The target is a polysaccharide biosynthesis enzyme WcbI domain-containing protein from Mycobacteriales.

Target sequence: MRTSDEELVDGRTRHYGEFYGVVEAPRNDDRKILVVWGNCQAEALRIVLSSSPDLPFRTVRVPPVHELESADMARVEDLTSSAAIIVSQPVRTGYRGFPIGTSDLADLAPSASVIVWPVIRYGGLFPFQVIARHPAQPSAVPAAVPYHDLRTALAVVAGRDRFDEWDVDIAAERIREAAQWSVDQLAVRERRHCDVRISDTLLDLGADAAHTINHPGNRVLLALGGRILDSLGASAPVPPSRDLLGNIRAPLEDG

Starting binder sequence: MSRFARRASALLQFLILMLRFSPHYSDELIDALMKLIRAIQSHEMSYSEIKSSFEEFLQQFRKDNDDDDYFFDDIFIIFILLFGDDDDD

Modelled complex:
């Protein structure tokens, strides 16, 4: 029977190779670690921050917090305890029954500076999307459910002979109200939890603000990264050559 | 029952169905939604009253369920979009 390390390493483990200890840290880079922590947006922000030419910290690609499992906790502790800066979305204490919340990480690294940034959610460009996760497959890519399919489901719940009640044109005023609501909710969350805010930029960016309701565009990520880097005294980020969240790939695992 | 009340009731019933397969599920959450649905169905509520009641529900349960899942915001955006003016009905 084969016992090689390559046979035991799947594509997800290689994708996060330094986090899982299957890829060595760079030998000629002794900078202290800046950890970027959160949902799928965290990797995009890590790339933006790392583009700063004088950032005095090294970053490590880490899995999104909703994909972490009990086997990962020793790696989280190792990474966190060595961090000089934690750049974290607000993640509640004991999230999913693990010590992976923002305060949990801060407790593991009491000397680290903590910068809290928001989960960026903006419905102004995609008013007909709902994101749902299957509870048995929490790491699966969330499906965007088109409004037409939701209208059909709602009509079925209300009764089969009422389908035409849901086939209405959406007024531009309602679209504007929904966009403003989305920005207002982000601003409330920012005021409550965050050290760095970005909600002030979303309406003015128009089509550039997001690719989906939970995938901000590069201009939002660059503005956010710029504000974080400014607070660290580092140079502005370099615009990436491609949309960082325009084509999201989730690790594909069995259930 | 008004067109708005039927739409709001149907949206909230759909939310209950989605919540049964969600990590946000709790009997308390479902009971609160069922009370809101019954209030809408038994009393003619305006768009503004239904919107305010649903917003208060979200603020109560968002506080209890923490910030890691914005599913409720998505549902409220759909609520805003689905309600036209009463005068258009």
């Amino acid at each position: 029977m084969r016992t090689s390390d390559e046979e035991l390493v799947d594509g997800r483990t290689r994708h996060y190779g330094e986090f899982y200890g299957v890829v060595e840290a760079p030998r000629n880079d002794d900078r202290k670690i800046l950890v970027v922590w959160g949902n799928c947006q965290a990797e995009a922000l890590r790339i933006v921050l790392s583009s700063s030419p004088d950032l005095p910290f090294r970053t490590v690609r880490v899995p999104p917090v909703h994909e972490l499992e009990s086997a990962d906790m020793a790696r989280v502790e190792d990474l966190t305890s060595s961090a000089a800066i934690i750049v974290s979305q607000p993640v509640r204490t004991g999230y999913r029954g693990f010590p992976i919340g923002t305060s949990d990480l801060a407790d593991l690294a009491p000397s680290a500076s903590v910068i809290v940034w928001p989960v960026i959610r903006y419905g102004g460009l995609f008013p007909f999307q709902v994101i749902a996760r299957h509870p048995a497959q929490p790491s699966a890519v969330p499906a965007a459910v088109p409004y037409h399919d939701l209208r059909t489901a709602l009509a079925v719940v209300a009764g089969r002979d009422r389908f035409d009640e849901w086939d209405v044109d959406i007024a531009a005023e309602r679209i504007r109200e929904a966009a403003q609501w989305s920005v207002d909710q982000l601003a409330v969350r920012e005021r409550r939890h965050c050290d760095v805010r970005i909600s002030d930029t979303l309406l003015d960016l128009g089509a550039d603000a997001a690719h989906t309701i939970n995938h901000p565009g590069n201009r939002v990520l660059l503005a956010l990264g710029g504000r974080i880097l400014d607070s660290l005294g580092a140079s502005a980020p370099v615009p990436p050559s491609r949309d960082l969240l325009g084509n999201i790939r989730a690790p594909l695992e069995d259930g | 029952m008004s067109r708005f009340a039927r739409r709001a009731s149907a949206l909230l019933q759909f939310l209950i169905l989605m919540l049964r397969f969600s990590p946000h599920y709790s009997d308390e959450l479902i009971d609160a939604l069922m009370k809101l649905i019954r209030a809408i169905q038994s009393h003619e509520m305006s768009y503004s009253e239904i919107k305010s009641s649903f917003e208060e529900f979200l603020q109560q349960f968002r506080k209890d369920n923490d910030d890691d899942d914005y599913f409720f915001d998505d549902i409220f955006i759909i609520f805003i979009l689905l309600f036209g003016d009463d005068d258009d009905d």

All structures and binding effects here are predictions from computer-modelled interfaces, not measurements.

The first step puts glycine in place of Ala10, serine in place of Leu11 and alanine in place of Leu81 in the binder. Together they are a large setback for predicted binding. In the parent, the best design so far, Ala10 and Leu11 on helix 1 rest against target Trp166 and Leu154, while Leu81 on helix 4 meets target Pro127, Ile175 and Ala178. The variant has no reliable modelled placement, plausibly because so much nonpolar surface disappears at once.

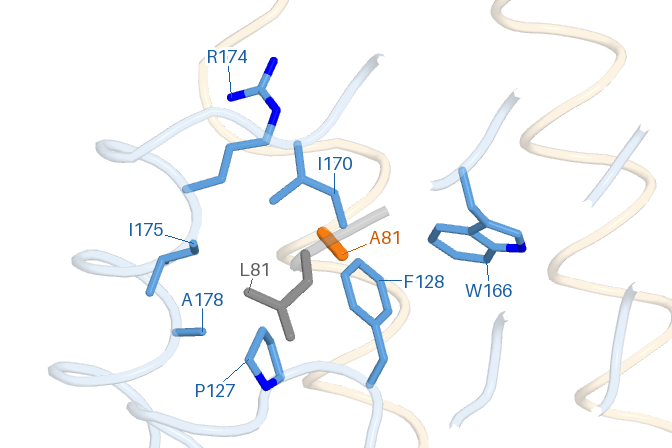
Alanine in place of Leu81 near target Pro127, Ile175 and Ala178, with the old side chain gray, the new one orange and target residues blue. The close-ups each come from a single predicted structure, whose polar contacts are dashed; the text follows the consensus of the predictions, so the two can differ.

With leucine in place of Phe21, alanine in place of Ile78 and valine in place of Leu81, predicted binding gets much better. Leu21 keeps the contact with target Pro135. Ala78 still touches target Leu150 and adds a backbone-to-backbone hydrogen bond with Pro127. Val81 keeps target Pro127 and trades Ile175 and Ala178 for Phe128 and Ile170. Smaller side chains may let helix 4 settle closer, though no single replacement can be credited. This becomes the parent.

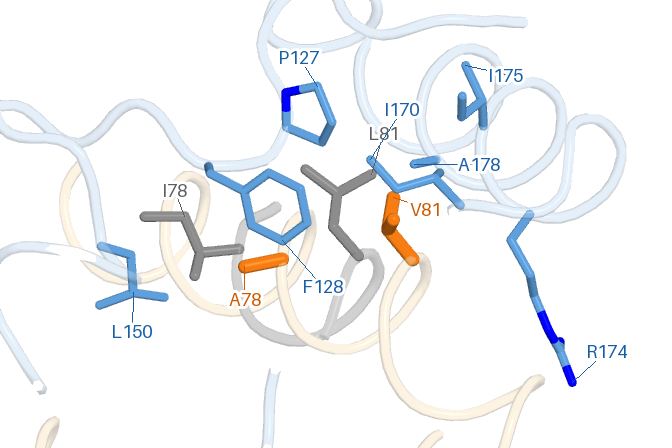
Valine in place of Leu81 and alanine in place of Ile78, with target Pro127, Phe128, Leu150 and Ile170.

A variant with aspartate in place of Arg3 and glutamate in place of Asp69 is expected to bind about as well as the parent. Position 3 gives up only a faint contact. The longer Glu69 forms a salt bridge with target Arg189, while binder Arg7 loses its hydrogen bond to the backbone of target Glu165. Gain and loss may cancel, and the parent stays.

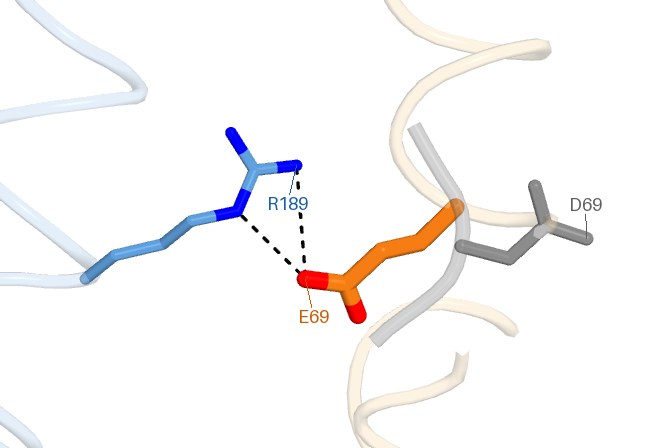
Glutamate in place of Asp69, with target Arg189.

Methionine in place of Phe71, serine in place of Asp73 and alanine in place of Ile80 render the binder far less sticky in the model. All lie on helix 4. Met71 loses the contact with target Ala132, and uncharged Ser73 cannot keep the salt bridge to target Arg189. Ala80 is too short to cover target Glu177, Ala178 and Trp181 as isoleucine does. Any of these losses could contribute.

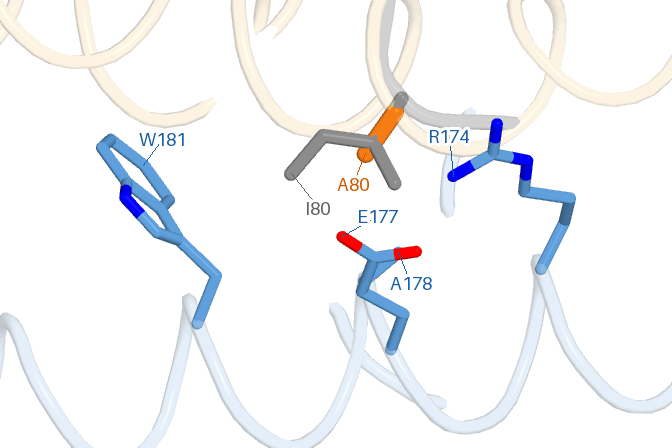
Alanine in place of Ile80, with target Glu177, Ala178 and Trp181.

For glutamine in place of Glu55, valine in place of Ile75 and isoleucine in place of Val81, predicted binding is down. Gln55 on helix 3 loses the hydrogen bond to target Trp181, and the shorter Val75 only grazes target Leu150. Ile81 actually reaches further than valine, adding target Arg174, Ile175 and Ala178. Those extra contacts either fail to offset the losses or reflect crowding.

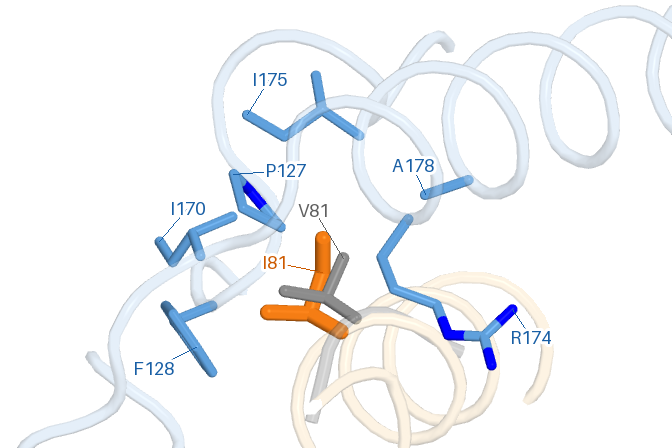
Isoleucine in place of Val81, with target Phe128, Ile170, Arg174, Ile175 and Ala178.

The binder carrying histidine in place of Arg7 and phenylalanine in place of Asp73 is predicted to fall far short of the parent. Arg7 ordinarily lies along target Glu165, Trp166 and Val168, hydrogen bonding to the Glu165 backbone, while Asp73 pairs with target Arg189. The variant finds no dependable position on the target, so blaming shorter reach at 7 or lost charge at 73 is only inference.

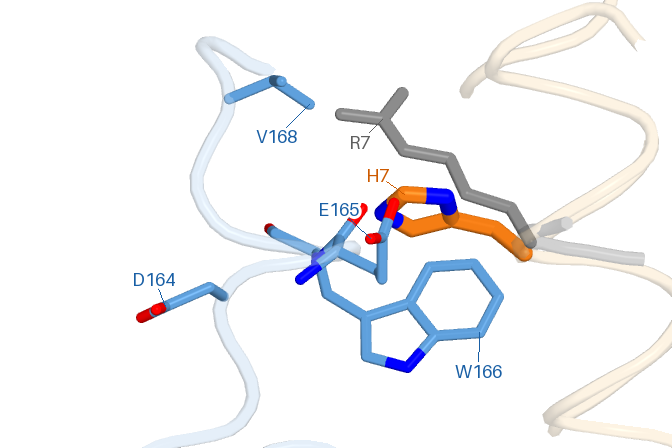
Histidine in place of Arg7, overlaid on the parent's pose, with target Glu165, Trp166 and Val168.

Introducing phenylalanine in place of both Arg7 and Glu55 is a setback for predicted binding. Phe7 finds nonpolar company in target Leu154, Phe163 and Trp166, and Phe55 lies against target Trp181. Neither ring can make its predecessor's hydrogen bond, to target Glu165 and Trp181 respectively. Aromatic packing seems a poor exchange for this pair of polar interactions.

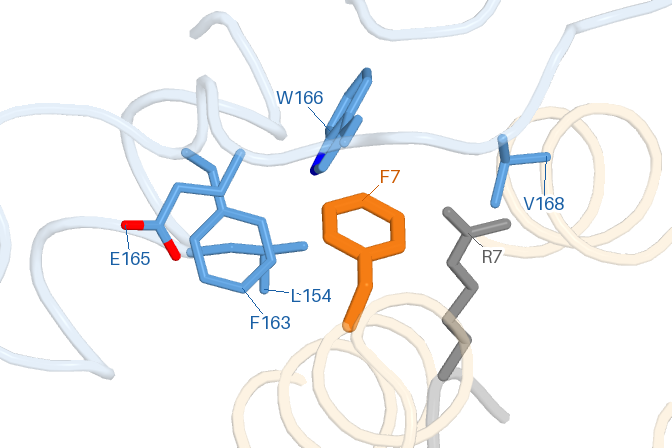
Phenylalanine in place of Arg7, with target Leu154, Phe163, Glu165 and Trp166.

When it comes to leucine in place of Met18 and tyrosine in place of Phe71, computed binding stays about where it was. Either residue at 18 merely brushes target Ala132. Tyr71 exchanges packing on Ala132 for light contact with target Arg121, Val130 and Ile131. This edge of the interface appears to tolerate conservative changes, and the parent is retained.

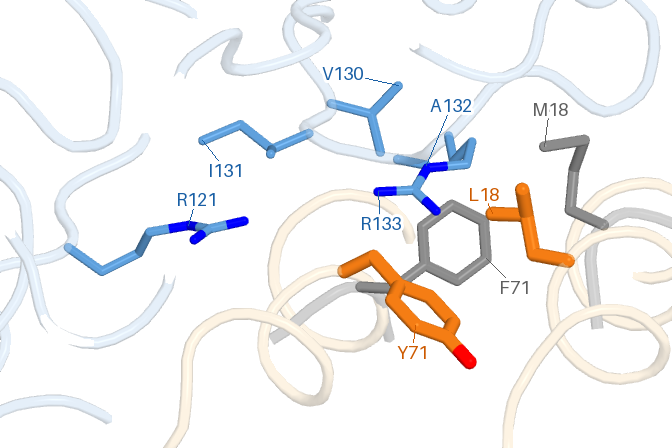
Tyrosine in place of Phe71 and leucine in place of Met18, with target Arg121, Val130, Ile131 and Ala132.

The variant with isoleucine in place of Phe76 and phenylalanine in place of Leu82 is predicted to bind more weakly than the parent. Ile76 still meets target Trp181. Phe82 keeps target Phe128 and Trp166 and adds Arg151 and Leu154, but binder Leu58 and Phe83 lose their contacts with target Trp181 and Trp166. A rigid ring at 82 may displace its neighbours, although the change at 76 could also be responsible.

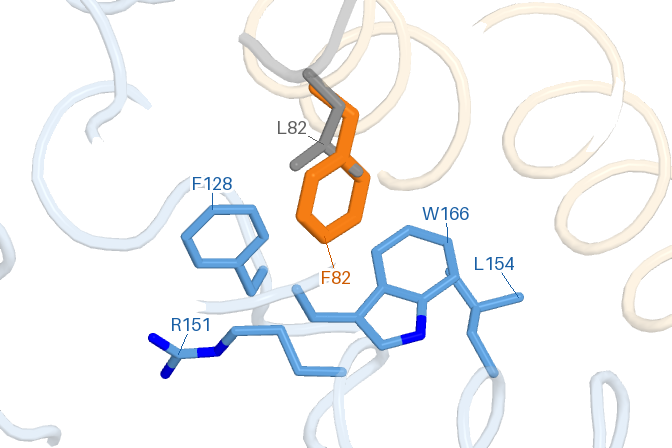
Phenylalanine in place of Leu82, with target Phe128, Arg151, Leu154 and Trp166.

Proline in place of Glu55 and methionine in place of Phe76 make the modelled binder less sticky. Met76 maintains packing on target Trp181, but Pro55 loses the hydrogen bond to it, and proline tends to disrupt helices. Nearby, binder Leu58 leaves Trp181 and binder Arg62 loses its hydrogen bond to target Gln185, consistent with a disturbed helix 3.

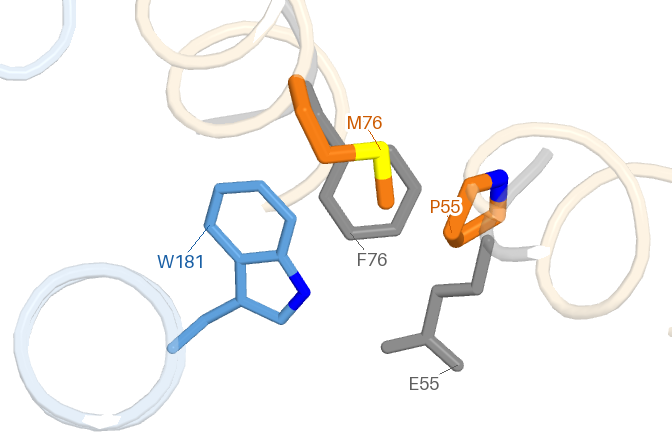
Methionine in place of Phe76 and proline in place of Glu55, with target Trp181.

With glutamine in place of Tyr70 and methionine in place of Phe76, the prediction is that binding goes down. Tyr70 spreads its ring across target Val119, Arg121 and Arg189. Gln70 keeps both arginines and hydrogen bonds to Arg121, but loses Val119, while Met76 again touches target Trp181. The broad aromatic face at 70 may be worth more than the new hydrogen bond.

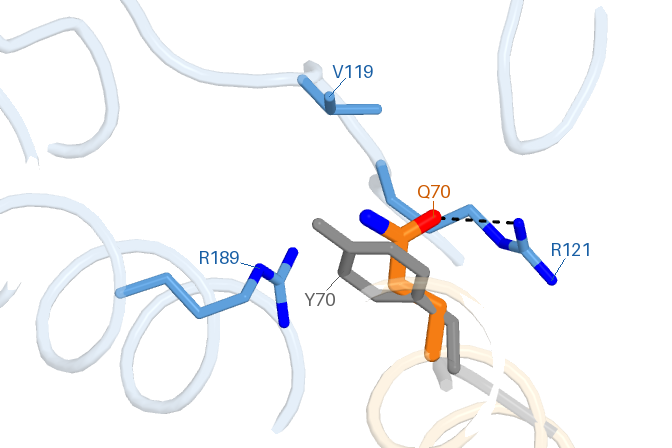
Glutamine in place of Tyr70, with target Val119, Arg121 and Arg189.

A binder bearing tyrosine in place of Leu11, leucine in place of Ile77 and valine in place of Gly84 greatly underperforms the parent in the prediction. Tyr11 adds target Leu154 to its Leu150 contact. Leu77 keeps target Gly123, Pro127, Trp181 and Ser182 and adds Ala178, while position 84 still skims target Arg174. Binder Asp74 loses a hydrogen bond to the backbone of target Ile131, but the contacts do not explain so large a drop.

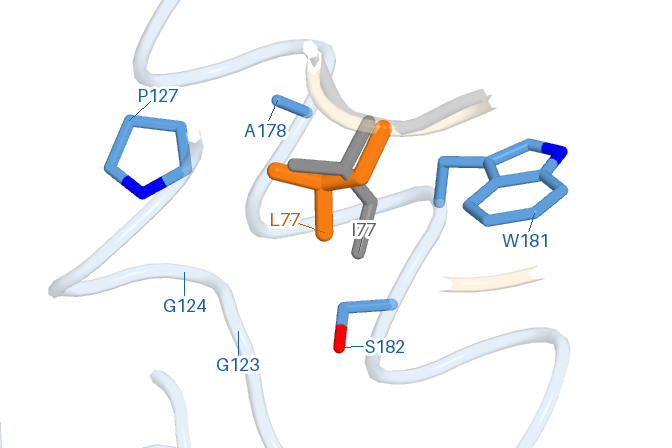
Leucine in place of Ile77, with target Gly123, Pro127, Ala178, Trp181 and Ser182.

Methionine in place of both Arg62 and Phe76 is a roughly neutral change for predicted binding, so the parent stands. In the loop before helix 4, Met62 gives up a hydrogen bond to target Gln185 but also removes a positive charge near target Arg189, effects that may balance. Met76 stays on target Trp181. Its apparent tolerance here suggests that Pro55 and Gln70 drove the earlier declines.

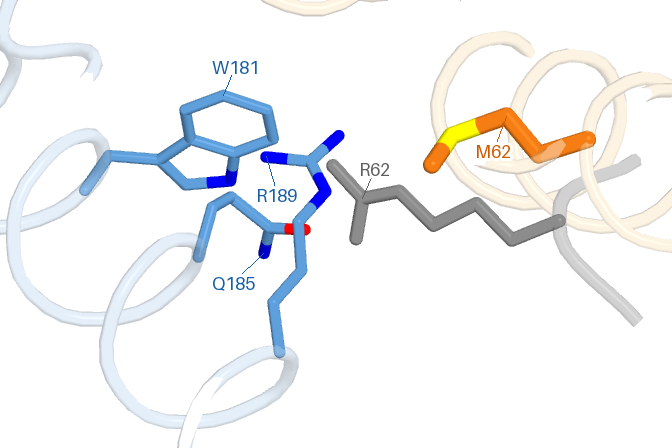
Methionine in place of Arg62, with target Gln185 and Arg189.

As for glycine in place of Arg3 and lysine in place of Arg7, expected binding holds about steady. Position 3 again has little to lose. Lys7 preserves the hydrogen bond to the backbone of target Glu165 and the packing on Trp166, suggesting that either long, positive side chain suits this spot. Neither replacement is kept.

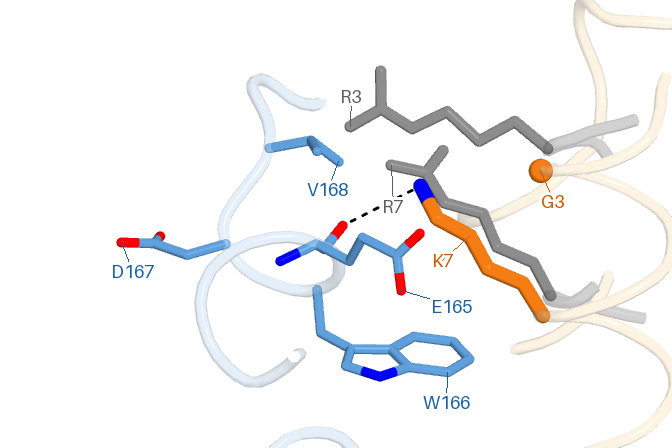
Lysine in place of Arg7 and glycine in place of Arg3, with target Glu165, Trp166 and Val168.

The variant with glutamine in place of Asp74 and methionine in place of Leu82 is predicted to bind tighter than the parent. Asp74 makes a salt bridge with target Arg121 and a hydrogen bond to the Ile131 backbone. Gln74 instead hydrogen bonds to the backbone of target Phe126, Pro127 and Gln129, and packs against Val130 and Ile213. Its amide can both donate and accept hydrogen bonds, which probably suits this stretch of backbone. Flexible Met82 adds target Leu154 to Phe128 and Trp166. Although binder Ala78 loses its backbone hydrogen bond, both replacements pass into the new parent.

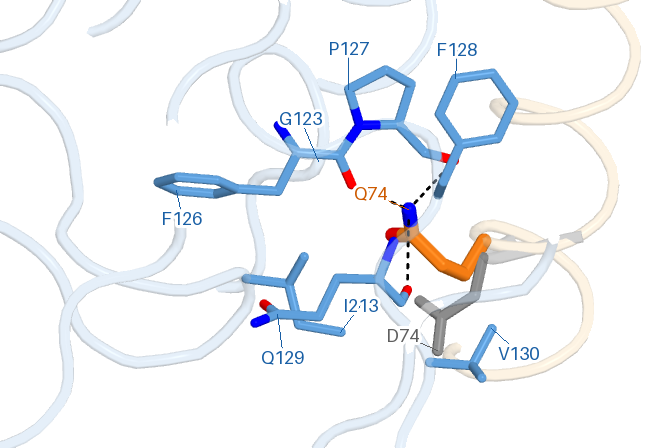
Glutamine in place of Asp74, with target Phe126, Pro127, Gln129, Val130 and Ile213.

Isoleucine in place of Gln74, methionine in place of Phe76 and phenylalanine in place of Met82 leave the binder far less sticky in the model. The nonpolar side chain of Ile74 cannot hydrogen bond to the target backbone. Phe82 keeps target Trp166 and gains Arg151 but loses Phe128 and Leu154. Met76 remains on target Trp181, yet the binder shifts, and its Glu55 comes away from that ring. Given the earlier tolerance of Met76, positions 74 and 82 are the likelier causes.

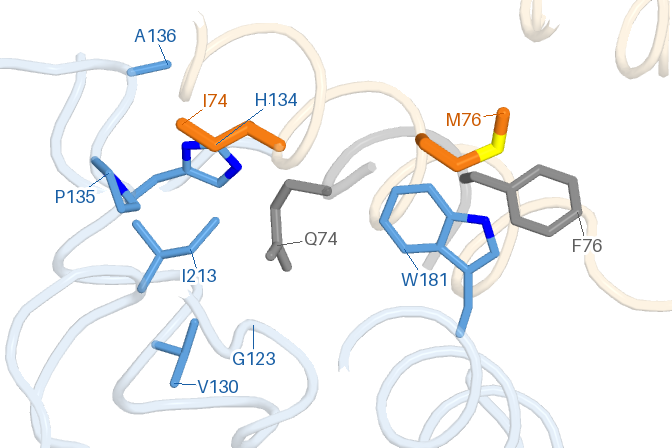
Isoleucine in place of Gln74 and methionine in place of Phe76, with target Val130, Trp181 and Ile213.

For isoleucine in place of Leu12 and alanine in place of Ile50, predicted binding is up. Neither position, on helices 1 and 3 respectively, touches the target consistently before or after. Elsewhere, binder Gln59 and Asp64 gain hydrogen bonds to target Gln185 and His193. Repacking within the binder might be responsible, but the contacts do not establish a cause. Both replacements are kept.

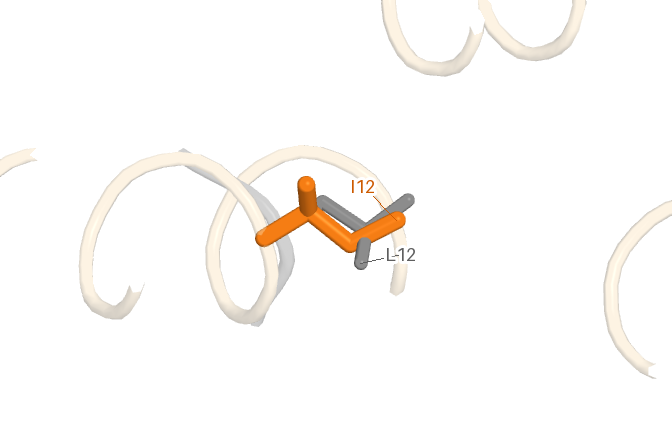
Isoleucine in place of Leu12, with no target residue near enough to draw.

That variant is the best design overall and is predicted to bind far better than the start, with a confidently modelled interface. It carries Ile12, Leu21, Ala50, Gln74, Ala78, Val81 and Met82.

Final binder sequence: MSRFARRASALIQFLILMLRLSPHYSDELIDALMKLIRAIQSHEMSYSEAKSSFEEFLQQFRKDNDDDDYFFDQIFIAFIVMFGDDDDD

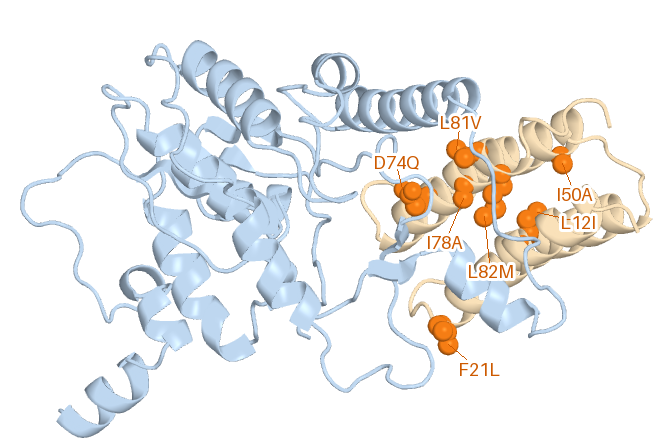
The final complex, with the target pale blue, the binder pale orange and side chains that differ from the start as orange spheres.

The predictions favor a binder whose helix 4 fits closely against the target with nonpolar side chains of moderate size. That means binder Ala78 and Val81 near target Phe128, Ile77 and Ile80 against target Trp181, Ile75 on target Leu150, and flexible Met82 among target Phe128, Leu154 and Trp166. Position 76 appears to accept phenylalanine or methionine. On helix 1, Ala10, Leu11 and Phe14 cover the target patch formed by Leu150, Leu154 and Trp166.

Around this core, the predictions favor binder Gln74 for hydrogen bonding to the target backbone, Asp73 for pairing with target Arg189, aromatic Tyr70 across target Val119 and Arg121, Glu55 at target Trp181, and arginine or lysine at 7. They argue against stripping nonpolar surface from several sites at once, and against phenylalanine at 82, isoleucine at 74, rings at 7 or the loss of acids at 55 and 73. Because every step combines replacements, these preferences for individual positions remain inferences.